Client: My target is a DUF3022 domain-containing protein: MDDYQYDCASAEFGELARVICDLFPEQTRFAERADEAGRLLSVHWLAMRFGATPRKTTLDVRFTSAALRRYLALKPMQRARSHAVLRAYVEATLGSLEERHAAGETVPRETTLELGDEFA

My starting antibody Fv is: VH: EVQLVESGGGLVQPGGSLKLSCAASGFDFSDYRMNWVRQAPGKGLEWVARIRMKSYFFDTYYADSVKDRFTISRDDSKNTAYLQMNNLKTEDTAVYYCARTPPRTSRGFEYWGQGTLVTVSS VL: QTVVTQEPSLTVSPGGTVTLTCGSSTGAVTFLYTLNWVQQKPGQAPRGLIGSTDDKVSGTPARFSGSLLGGKAALTLSGVQPEDEAEYYCLLSRYRSFVFGGGTKLTVL

The two are predicted to dock like this:
Amino acid sequence: MDDYQYDCASAEFGELARVICDLFPEQTRFAERADEAGRLLSVHWLAMRFGATPRKTTLDVRFTSAALRRYLALKPMQRARSHAVLRAYVEATLGSLEERHAAGETVPRETTLELGDEFA
Amino acid sequence: EVQLVESGGGLVQPGGSLKLSCAASGFDFSDYRMNWVRQAPGKGLEWVARIRMKSYFFDTYYADSVKDRFTISRDDSKNTAYLQMNNLKTEDTAVYYCARTPPRTSRGFEYWGQGTLVTVSS
Amino acid sequence: QTVVTQEPSLTVSPGGTVTLTCGSSTGAVTFLYTLNWVQQKPGQAPRGLIGSTDDKVSGTPARFSGSLLGGKAALTLSGVQPEDEAEYYCLLSRYRSFVFGGGTKLTVL
Repeated sequence: MDDYQYDCASAEFGELARVICDLFPEQTRFAERADEAGRLLSVHWLAMRFGATPRKTTLDVRFTSAALRRYLALKPMQRARSHAVLRAYVEATLGSLEERHAAGETVPRETTLELGDEFA
Repeated sequence: EVQLVESGGGLVQPGGSLKLSCAASGFDFSDYRMNWVRQAPGKGLEWVARIRMKSYFFDTYYADSVKDRFTISRDDSKNTAYLQMNNLKTEDTAVYYCARTPPRTSRGFEYWGQGTLVTVSS
Repeated sequence: QTVVTQEPSLTVSPGGTVTLTCGSSTGAVTFLYTLNWVQQKPGQAPRGLIGSTDDKVSGTPARFSGSLLGGKAALTLSGVQPEDEAEYYCLLSRYRSFVFGGGTKLTVL
């Protein structure tokens, strides 16, 4: 049983999850998913709420097809910049949500972060 | 019945070393994260270290106050967790508790041992 | 250095209601934290009470409840009993850093 759970078919998505995993509570789940809009890293955890029981909360990190294709074409030693961009954008997104939560707002059950040319 | 029994405490001089043990029974030890928490005389609780299960490659975490001096370990075949304490300081004087944390739940630290006293004194 | 702050002591009459709070020096206790409440009676080892907000450990009386209030974790005791006289610690965790609060000594008079 993992403190973090990874359900990623590709090694690359597993690595992307590990870049950001420590930004989330223990027992957060990371899954590689695909739909008609492309591929994404779906992040799920039980989030504390004001005056209510914890609720399953999701951050979807969606990659544009072009950006993901460029990323996958990079050699592993060339991926550090993309990982830093991913981490910075996830940090900024979580920070904004934390500020809203601290101000008494309801945190959205689902949030989507799309990464394009800035990622790769 | 869930039991955690700490042992190995005692009197030691500053700069010395000591190894604590936490013997577990009454549950499947290999499924649980294990923690050491200490309490200096008349003071509150301080988290010291955590070790994950084998499925997390026995990853370890430490409080800044003990990092690089203390090593947490476990032997699942003996149902025992350990705390190797090196370069001990007088501020390490405390009762040391072990506590288990179940997987996949936020209800951590539900069962504790009775503690073992470590005294670091000249 | 994260510091977790709790009221040093509180007093409540039997049957009364009291709320203990737990705050972080780094900011509000948010949806990214995990939280544990731990009880320690005089001369005894600690025991777990509640995980993240209101996830009660088996055997925790119904009069104990957890919540988030005003950017802090809160433990509310409704209908306090004499046996609830104890020290109560919160443990906050984020980014796999685990920090106990200083503890609240609850006196029941």

How does it sit?

Consultant: Every structure and binding verdict here is computed, not measured. Numbering runs sequentially along each chain.

Light-chain CDR1 lies against target Trp45 and the helix bearing Glu98 and His101, while light-chain CDR3 reaches target Asp22, Leu23 and Glu98. Heavy-chain arginines pair with target Asp3 and Glu26.

Client: Light-chain Phe31 nestles among target Trp45, Leu97, His101 and Val107; light-chain Arg96 touches target Asp22. Are Phe31 to Val and Arg96 to Phe worth it?

Consultant: Probably not; binding is predicted to fall sharply. No reliable pose emerges. Valine may underfill the ring's niche, but either edit could be responsible.

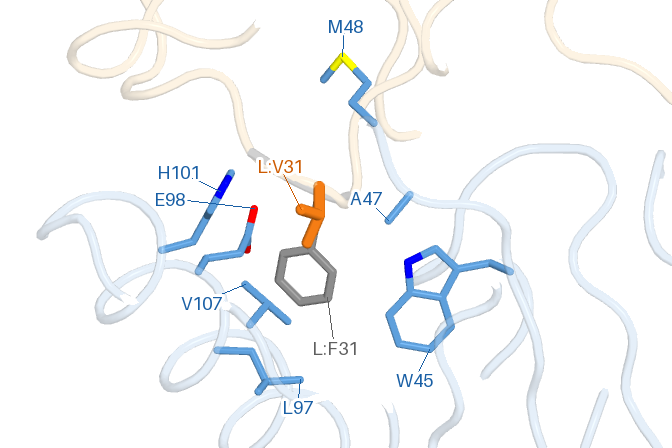
Light-chain Phe31 to Val near target Trp45 and His101, with the old side chain gray, the new orange and target residues blue. In every panel, a dashed line is a polar contact in that particular model; the text counts only contacts that most of the models share.

Client: Heavy-chain Tyr56 touches target Asp2 and hydrogen-bonds to Asp3's backbone. Does Tyr56 to His make a poorer binder?

Consultant: No, a better predicted binder, and now the best design so far. Histidine only grazes target Tyr6, so the contacts don't explain the gain.

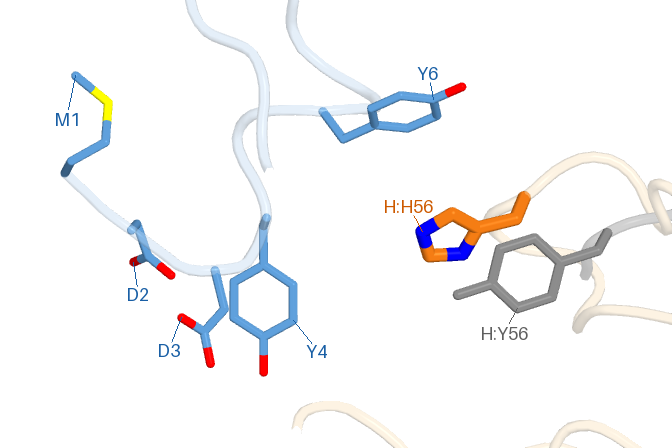
Heavy-chain Tyr56 to His near target Asp2, Asp3 and Tyr6.

Client: Heavy-chain Thr105's backbone hydrogen-bonds to target Gln27, and light-chain Phe31 occupies its niche. Is complex formation favoured by Thr105 to Arg with Phe31 to Tyr?

Consultant: Strongly disfavoured in the prediction, with no dependable pose. The added hydroxyl may not suit that largely nonpolar niche, or arginine may crowd its surroundings.

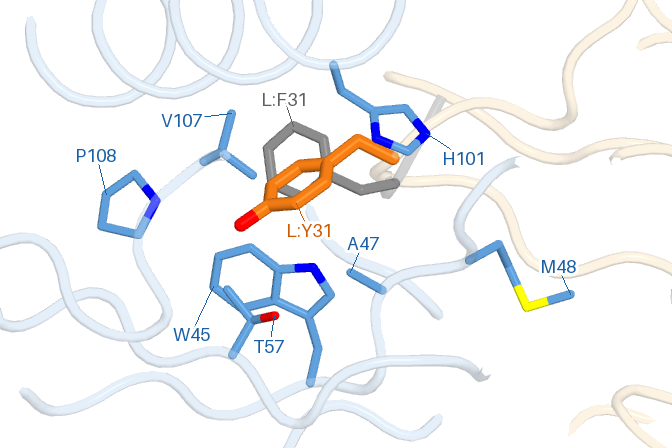
Light-chain Phe31 to Tyr near target Trp45, His101 and Val107.

Client: Light-chain Arg94 salt-bridges target Glu98 and hydrogen-bonds to target Leu23's backbone. What is the impact of Arg94 to Leu?

Consultant: Predicted binding strength decreases greatly, and the pose is uncertain. Leucine's side chain can make neither polar link, which likely explains the loss.

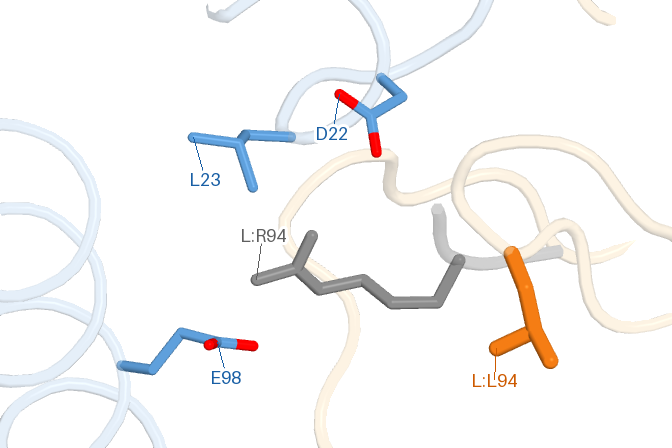
Light-chain Arg94 to Leu, overlaid on the earlier pose, near target Leu23 and Glu98.

Client: Heavy-chain Arg104 grazes target Gln27; light-chain Tyr33 grazes target Met48 and Glu98. How would Arg104 to Lys and Tyr33 to Gln fare, alongside the bridging light-chain Arg94 to Gly?

Consultant: Far worse than the best design so far, by prediction. The binder shifts: Lys104 meets target Asp2, Gln33 brushes target Pro25 and Glu98, and Gly94 holds no lasting contact. Losing Arg94 is a plausible cause.

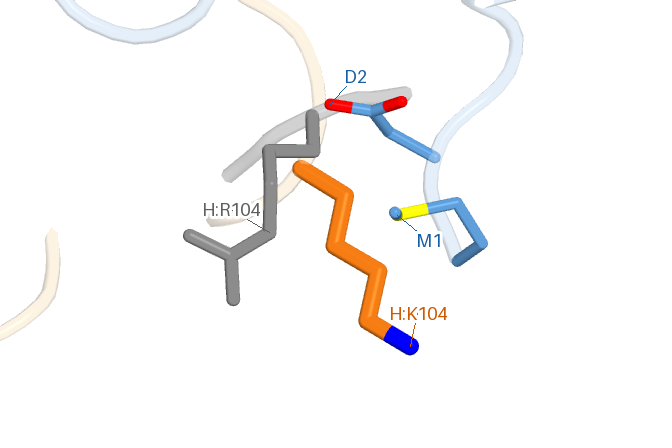
Heavy-chain Arg104 to Lys near target Met1 and Asp2, with the old binder overlaid on the new pose.

Client: Light-chain Thr30 hydrogen-bonds to target Glu98, light-chain Arg94's partner. Is Thr30 to Asn with Arg94 to His an upgrade?

Consultant: No, a large predicted downgrade. In a shifted pose, Asn30 bonds backbone to backbone with target Met48, and His94 hydrogen-bonds to Glu98. Heavy-chain salt bridges to target Glu26 disappear. Shorter, mostly neutral histidine may replace arginine poorly.

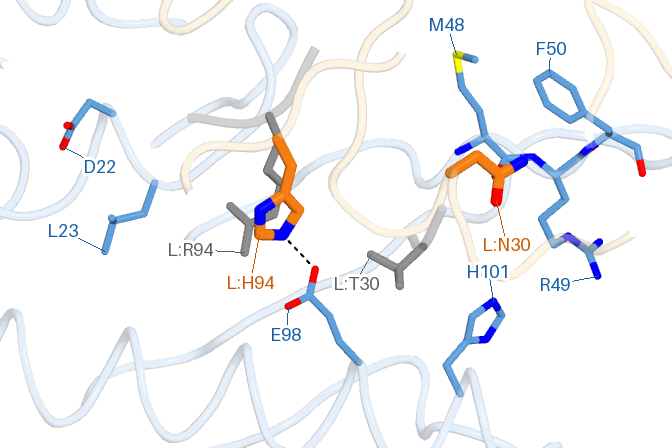
Light-chain Thr30 to Asn and Arg94 to His near target Met48 and Glu98.

Client: Heavy-chain Ser55 has no lasting contact; light-chain Val29 skims target Met48 and Phe50. Are Ser55 to Asn and Val29 to Met worthwhile?

Consultant: Probably not; a steep fall in binding is predicted, without a settled pose. Those sparse contacts don't explain it, though methionine might distort light-chain CDR1.

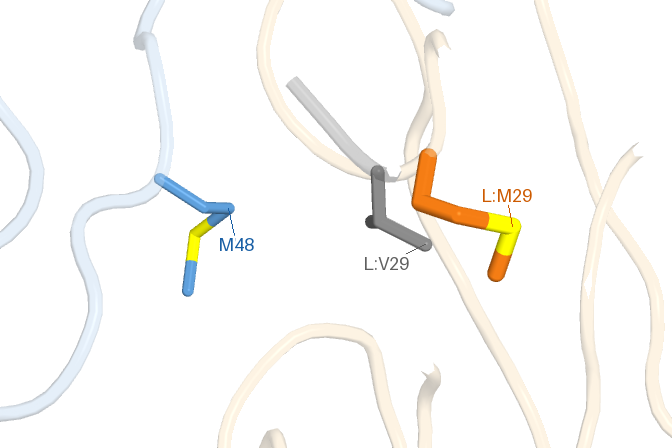
Light-chain Val29 to Met beside target Met48.

Client: Heavy-chain Arg33 salt-bridges target Glu26, while light-chain Thr30 holds target Glu98. Do Arg33 to Asn and Thr30 to Gly make a poorer binder?

Consultant: Yes, a much poorer one is expected. The pose moves, Asn33 hardly reaches Glu26, and Gly30 bonds to target Met48's backbone. Light-chain Phe31 loses its backbone bond to target His101. Both the missing charge and the missing hydroxyl could matter.

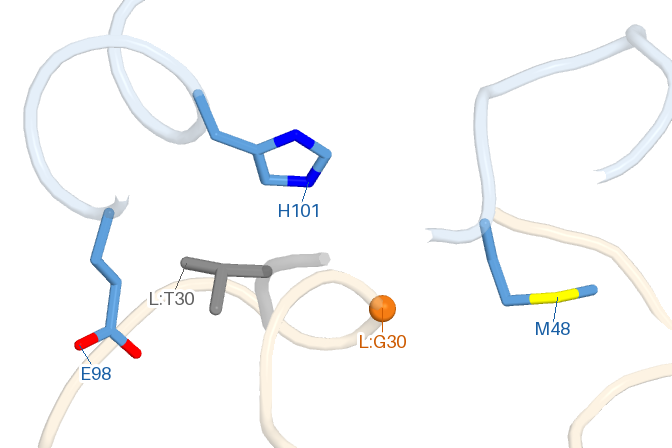
Light-chain Thr30 to Gly near target Met48, Glu98 and His101.

Client: Light-chain Tyr95 rests on target Leu23, beside the bridging Arg94. Do light-chain Arg94 to Pro and Tyr95 to Phe favour complex formation?

Consultant: It is predicted to be heavily disfavoured, with no trustworthy pose. Proline removes the charge facing target Glu98 and may bend the loop; phenylalanine's share is unknown.

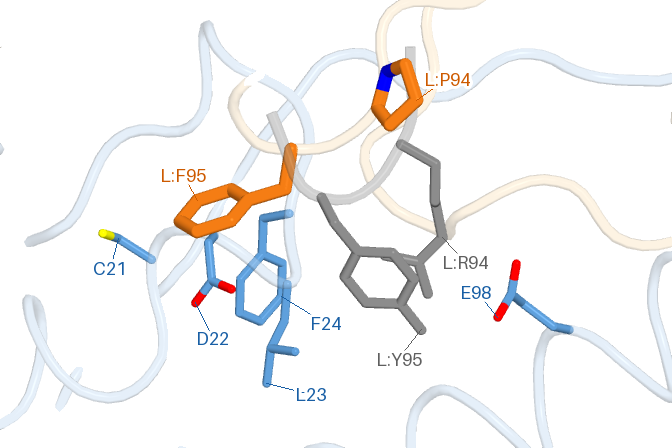
Light-chain Arg94 to Pro and Tyr95 to Phe, overlaid on the earlier pose, near target Leu23 and Glu98.

Client: Heavy-chain Arg52 now lacks steady contact. Light-chain Tyr95 touches target Leu23, and light-chain Arg96 contacts target Cys21, Asp22 and Glu26. What is the impact of Arg52 to Ser, Tyr95 to Lys and Arg96 to Asn?

Consultant: Predicted binding strength increases, and all three carry forward. Lys95 keeps Leu23 and adds a salt bridge to target Glu91, while Asn96 only brushes Asp22 and Ser52 stays uninvolved. The new bridge may outweigh heavy-chain Arg33 letting go of Glu26, though no edit is isolated.

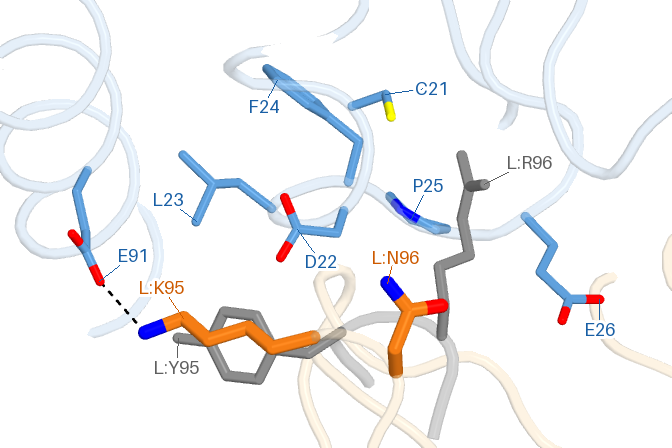
Light-chain Tyr95 to Lys and Arg96 to Asn near target Asp22, Leu23 and Glu91.

Client: With light-chain Lys95 contacting target Leu23 and Glu91, how would Lys95 to Arg fare?

Consultant: Predicted binding is on par with the best design so far, so lysine stays. Arginine keeps both contacts but approaches positively charged target Arg87. Either cation apparently serves.

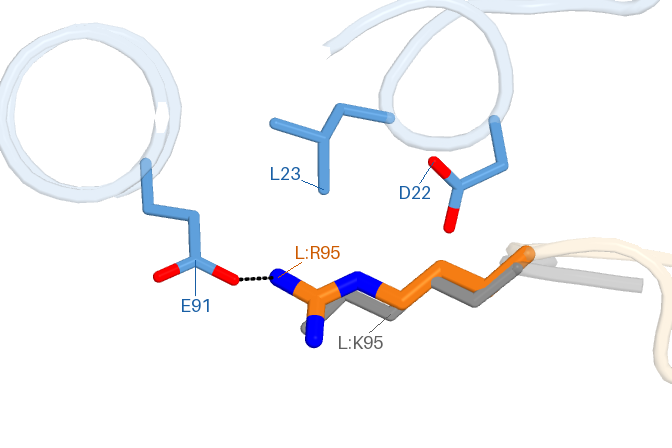
Light-chain Lys95 to Arg near target Leu23 and Glu91.

Client: Heavy-chain Arg104 skims target Gln5 and Gln27; heavy-chain Met53 and Arg107 lack stable contacts. Are Met53 to Val, Arg104 to Tyr and Arg107 to His an upgrade?

Consultant: No, a predicted downgrade. Tyr104 lies against target Arg29, but light-chain Lys95 loses its bridge to target Glu91. That, or less positive charge facing an acidic surface, may be the cost.

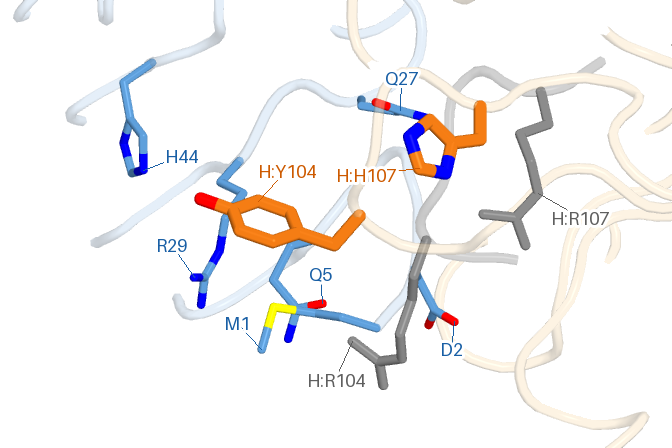
Heavy-chain Arg104 to Tyr and Arg107 to His near target Gln5, Gln27 and Arg29.

Client: Heavy-chain Arg33 now touches target Asp2 and salt-bridges Asp3; light-chain Thr30 contacts target Glu98 and His101. Are Arg33 to Asn and Thr30 to Gly worth it this round?

Consultant: Probably not; predicted binding again drops steeply. Asn33 grazes target Glu26, Gly30 bonds to target Met48's backbone, and light-chain Phe31 loses its His101 bond. The recurring shift suggests that one or both old residues keep the binder aligned.

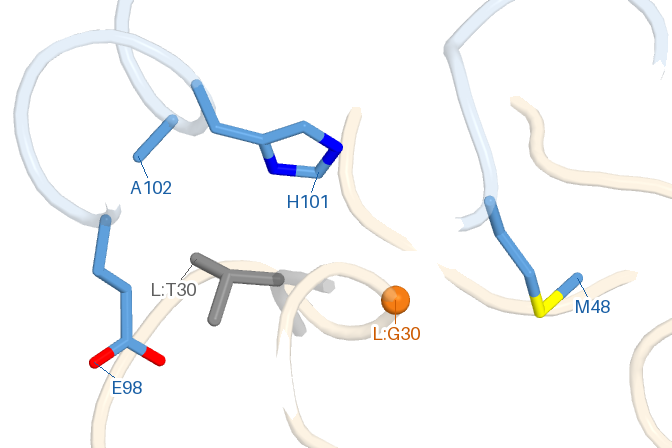
Light-chain Thr30 to Gly near target Met48, Glu98 and His101.

Client: Light-chain Lys95 pairs with target Glu91, and light-chain Asn96 brushes target Asp22. Do Lys95 to Arg and Asn96 to Arg make a poorer binder?

Consultant: No, a better predicted binder, so both are kept. The pose adjusts, and Arg95 retains Glu91. Arg96 hydrogen-bonds to the backbones of target Cys21 and Phe24 and salt-bridges target Glu26, which heavy-chain Arg33 also regains. Since Arg95 alone changes little, restoring Arg96 probably drives the gain through its reach and charge.

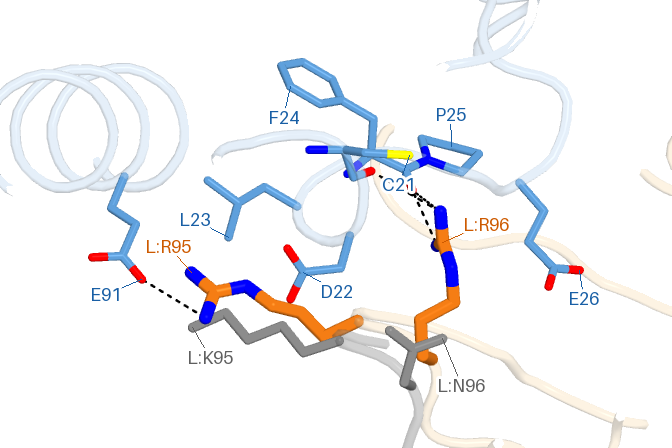
Light-chain Lys95 to Arg and Asn96 to Arg near target Cys21, Phe24, Glu26 and Glu91.

Client: Heavy-chain Arg33 pairs with target Glu26, and light-chain Thr30 hydrogen-bonds to target Glu98. Is complex formation favoured by Arg33 to Tyr with Thr30 to Trp?

Consultant: Strongly disfavoured, as modelled, with no convincing pose. The bulky rings may sacrifice those polar links and crowd the interface.

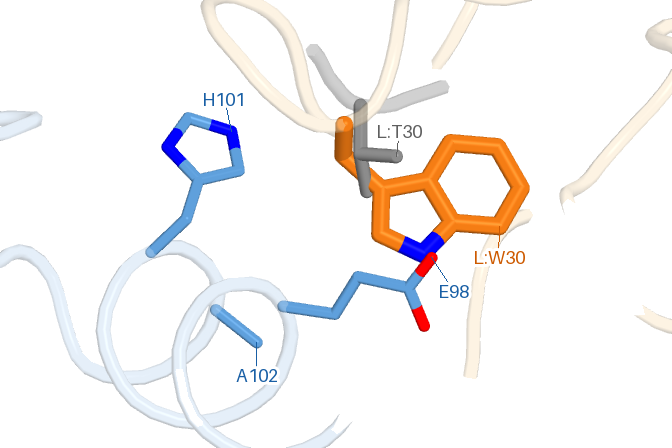
Light-chain Thr30 to Trp near target Glu98, His101 and Ala102.

Client: Which design is best overall?

Consultant: The one carrying heavy-chain Arg52 to Ser and Tyr56 to His, plus light-chain Tyr95 to Arg. It has a confidently modelled interface and far better predicted binding than the start: VH: EVQLVESGGGLVQPGGSLKLSCAASGFDFSDYRMNWVRQAPGKGLEWVARISMKSHFFDTYYADSVKDRFTISRDDSKNTAYLQMNNLKTEDTAVYYCARTPPRTSRGFEYWGQGTLVTVSS VL: QTVVTQEPSLTVSPGGTVTLTCGSSTGAVTFLYTLNWVQQKPGQAPRGLIGSTDDKVSGTPARFSGSLLGGKAALTLSGVQPEDEAEYYCLLSRRRSFVFGGGTKLTVL

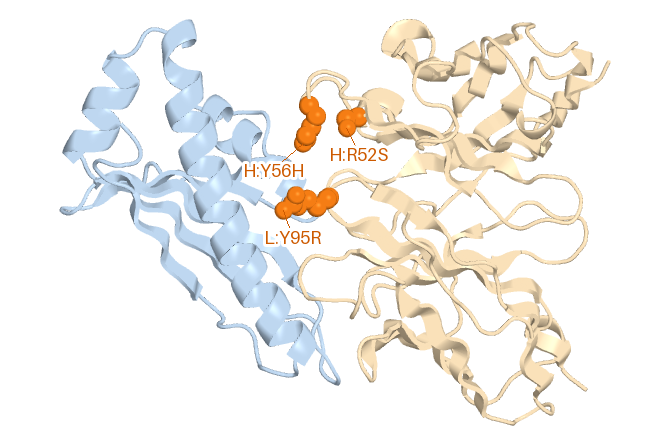
The final complex, with the target pale blue, the binder pale orange and side chains differing from the start as orange spheres.

Client: What does this target want from a binder?

Consultant: The predictions favour long, positive side chains facing its glutamates: light-chain Arg94 at Glu98, light-chain Arg95 or Lys95 at Glu91, and light-chain Arg96 with heavy-chain Arg33 and Arg50 at Glu26. They also favour histidine over tyrosine at heavy-chain position 56, which ends up against target Asp7 and Ala9.

Nonpolar packing comes from light-chain Phe31 and Leu32 around target Trp45, and light-chain Leu35 and Leu68 on target Met48. Small, polar light-chain Thr30 secures target Glu98.

Avoid removing light-chain Arg94. Resizing light-chain Val29, Thr30 or Phe31, or replacing heavy-chain Arg33, also looks unfavourable, though that evidence comes only from combined edits.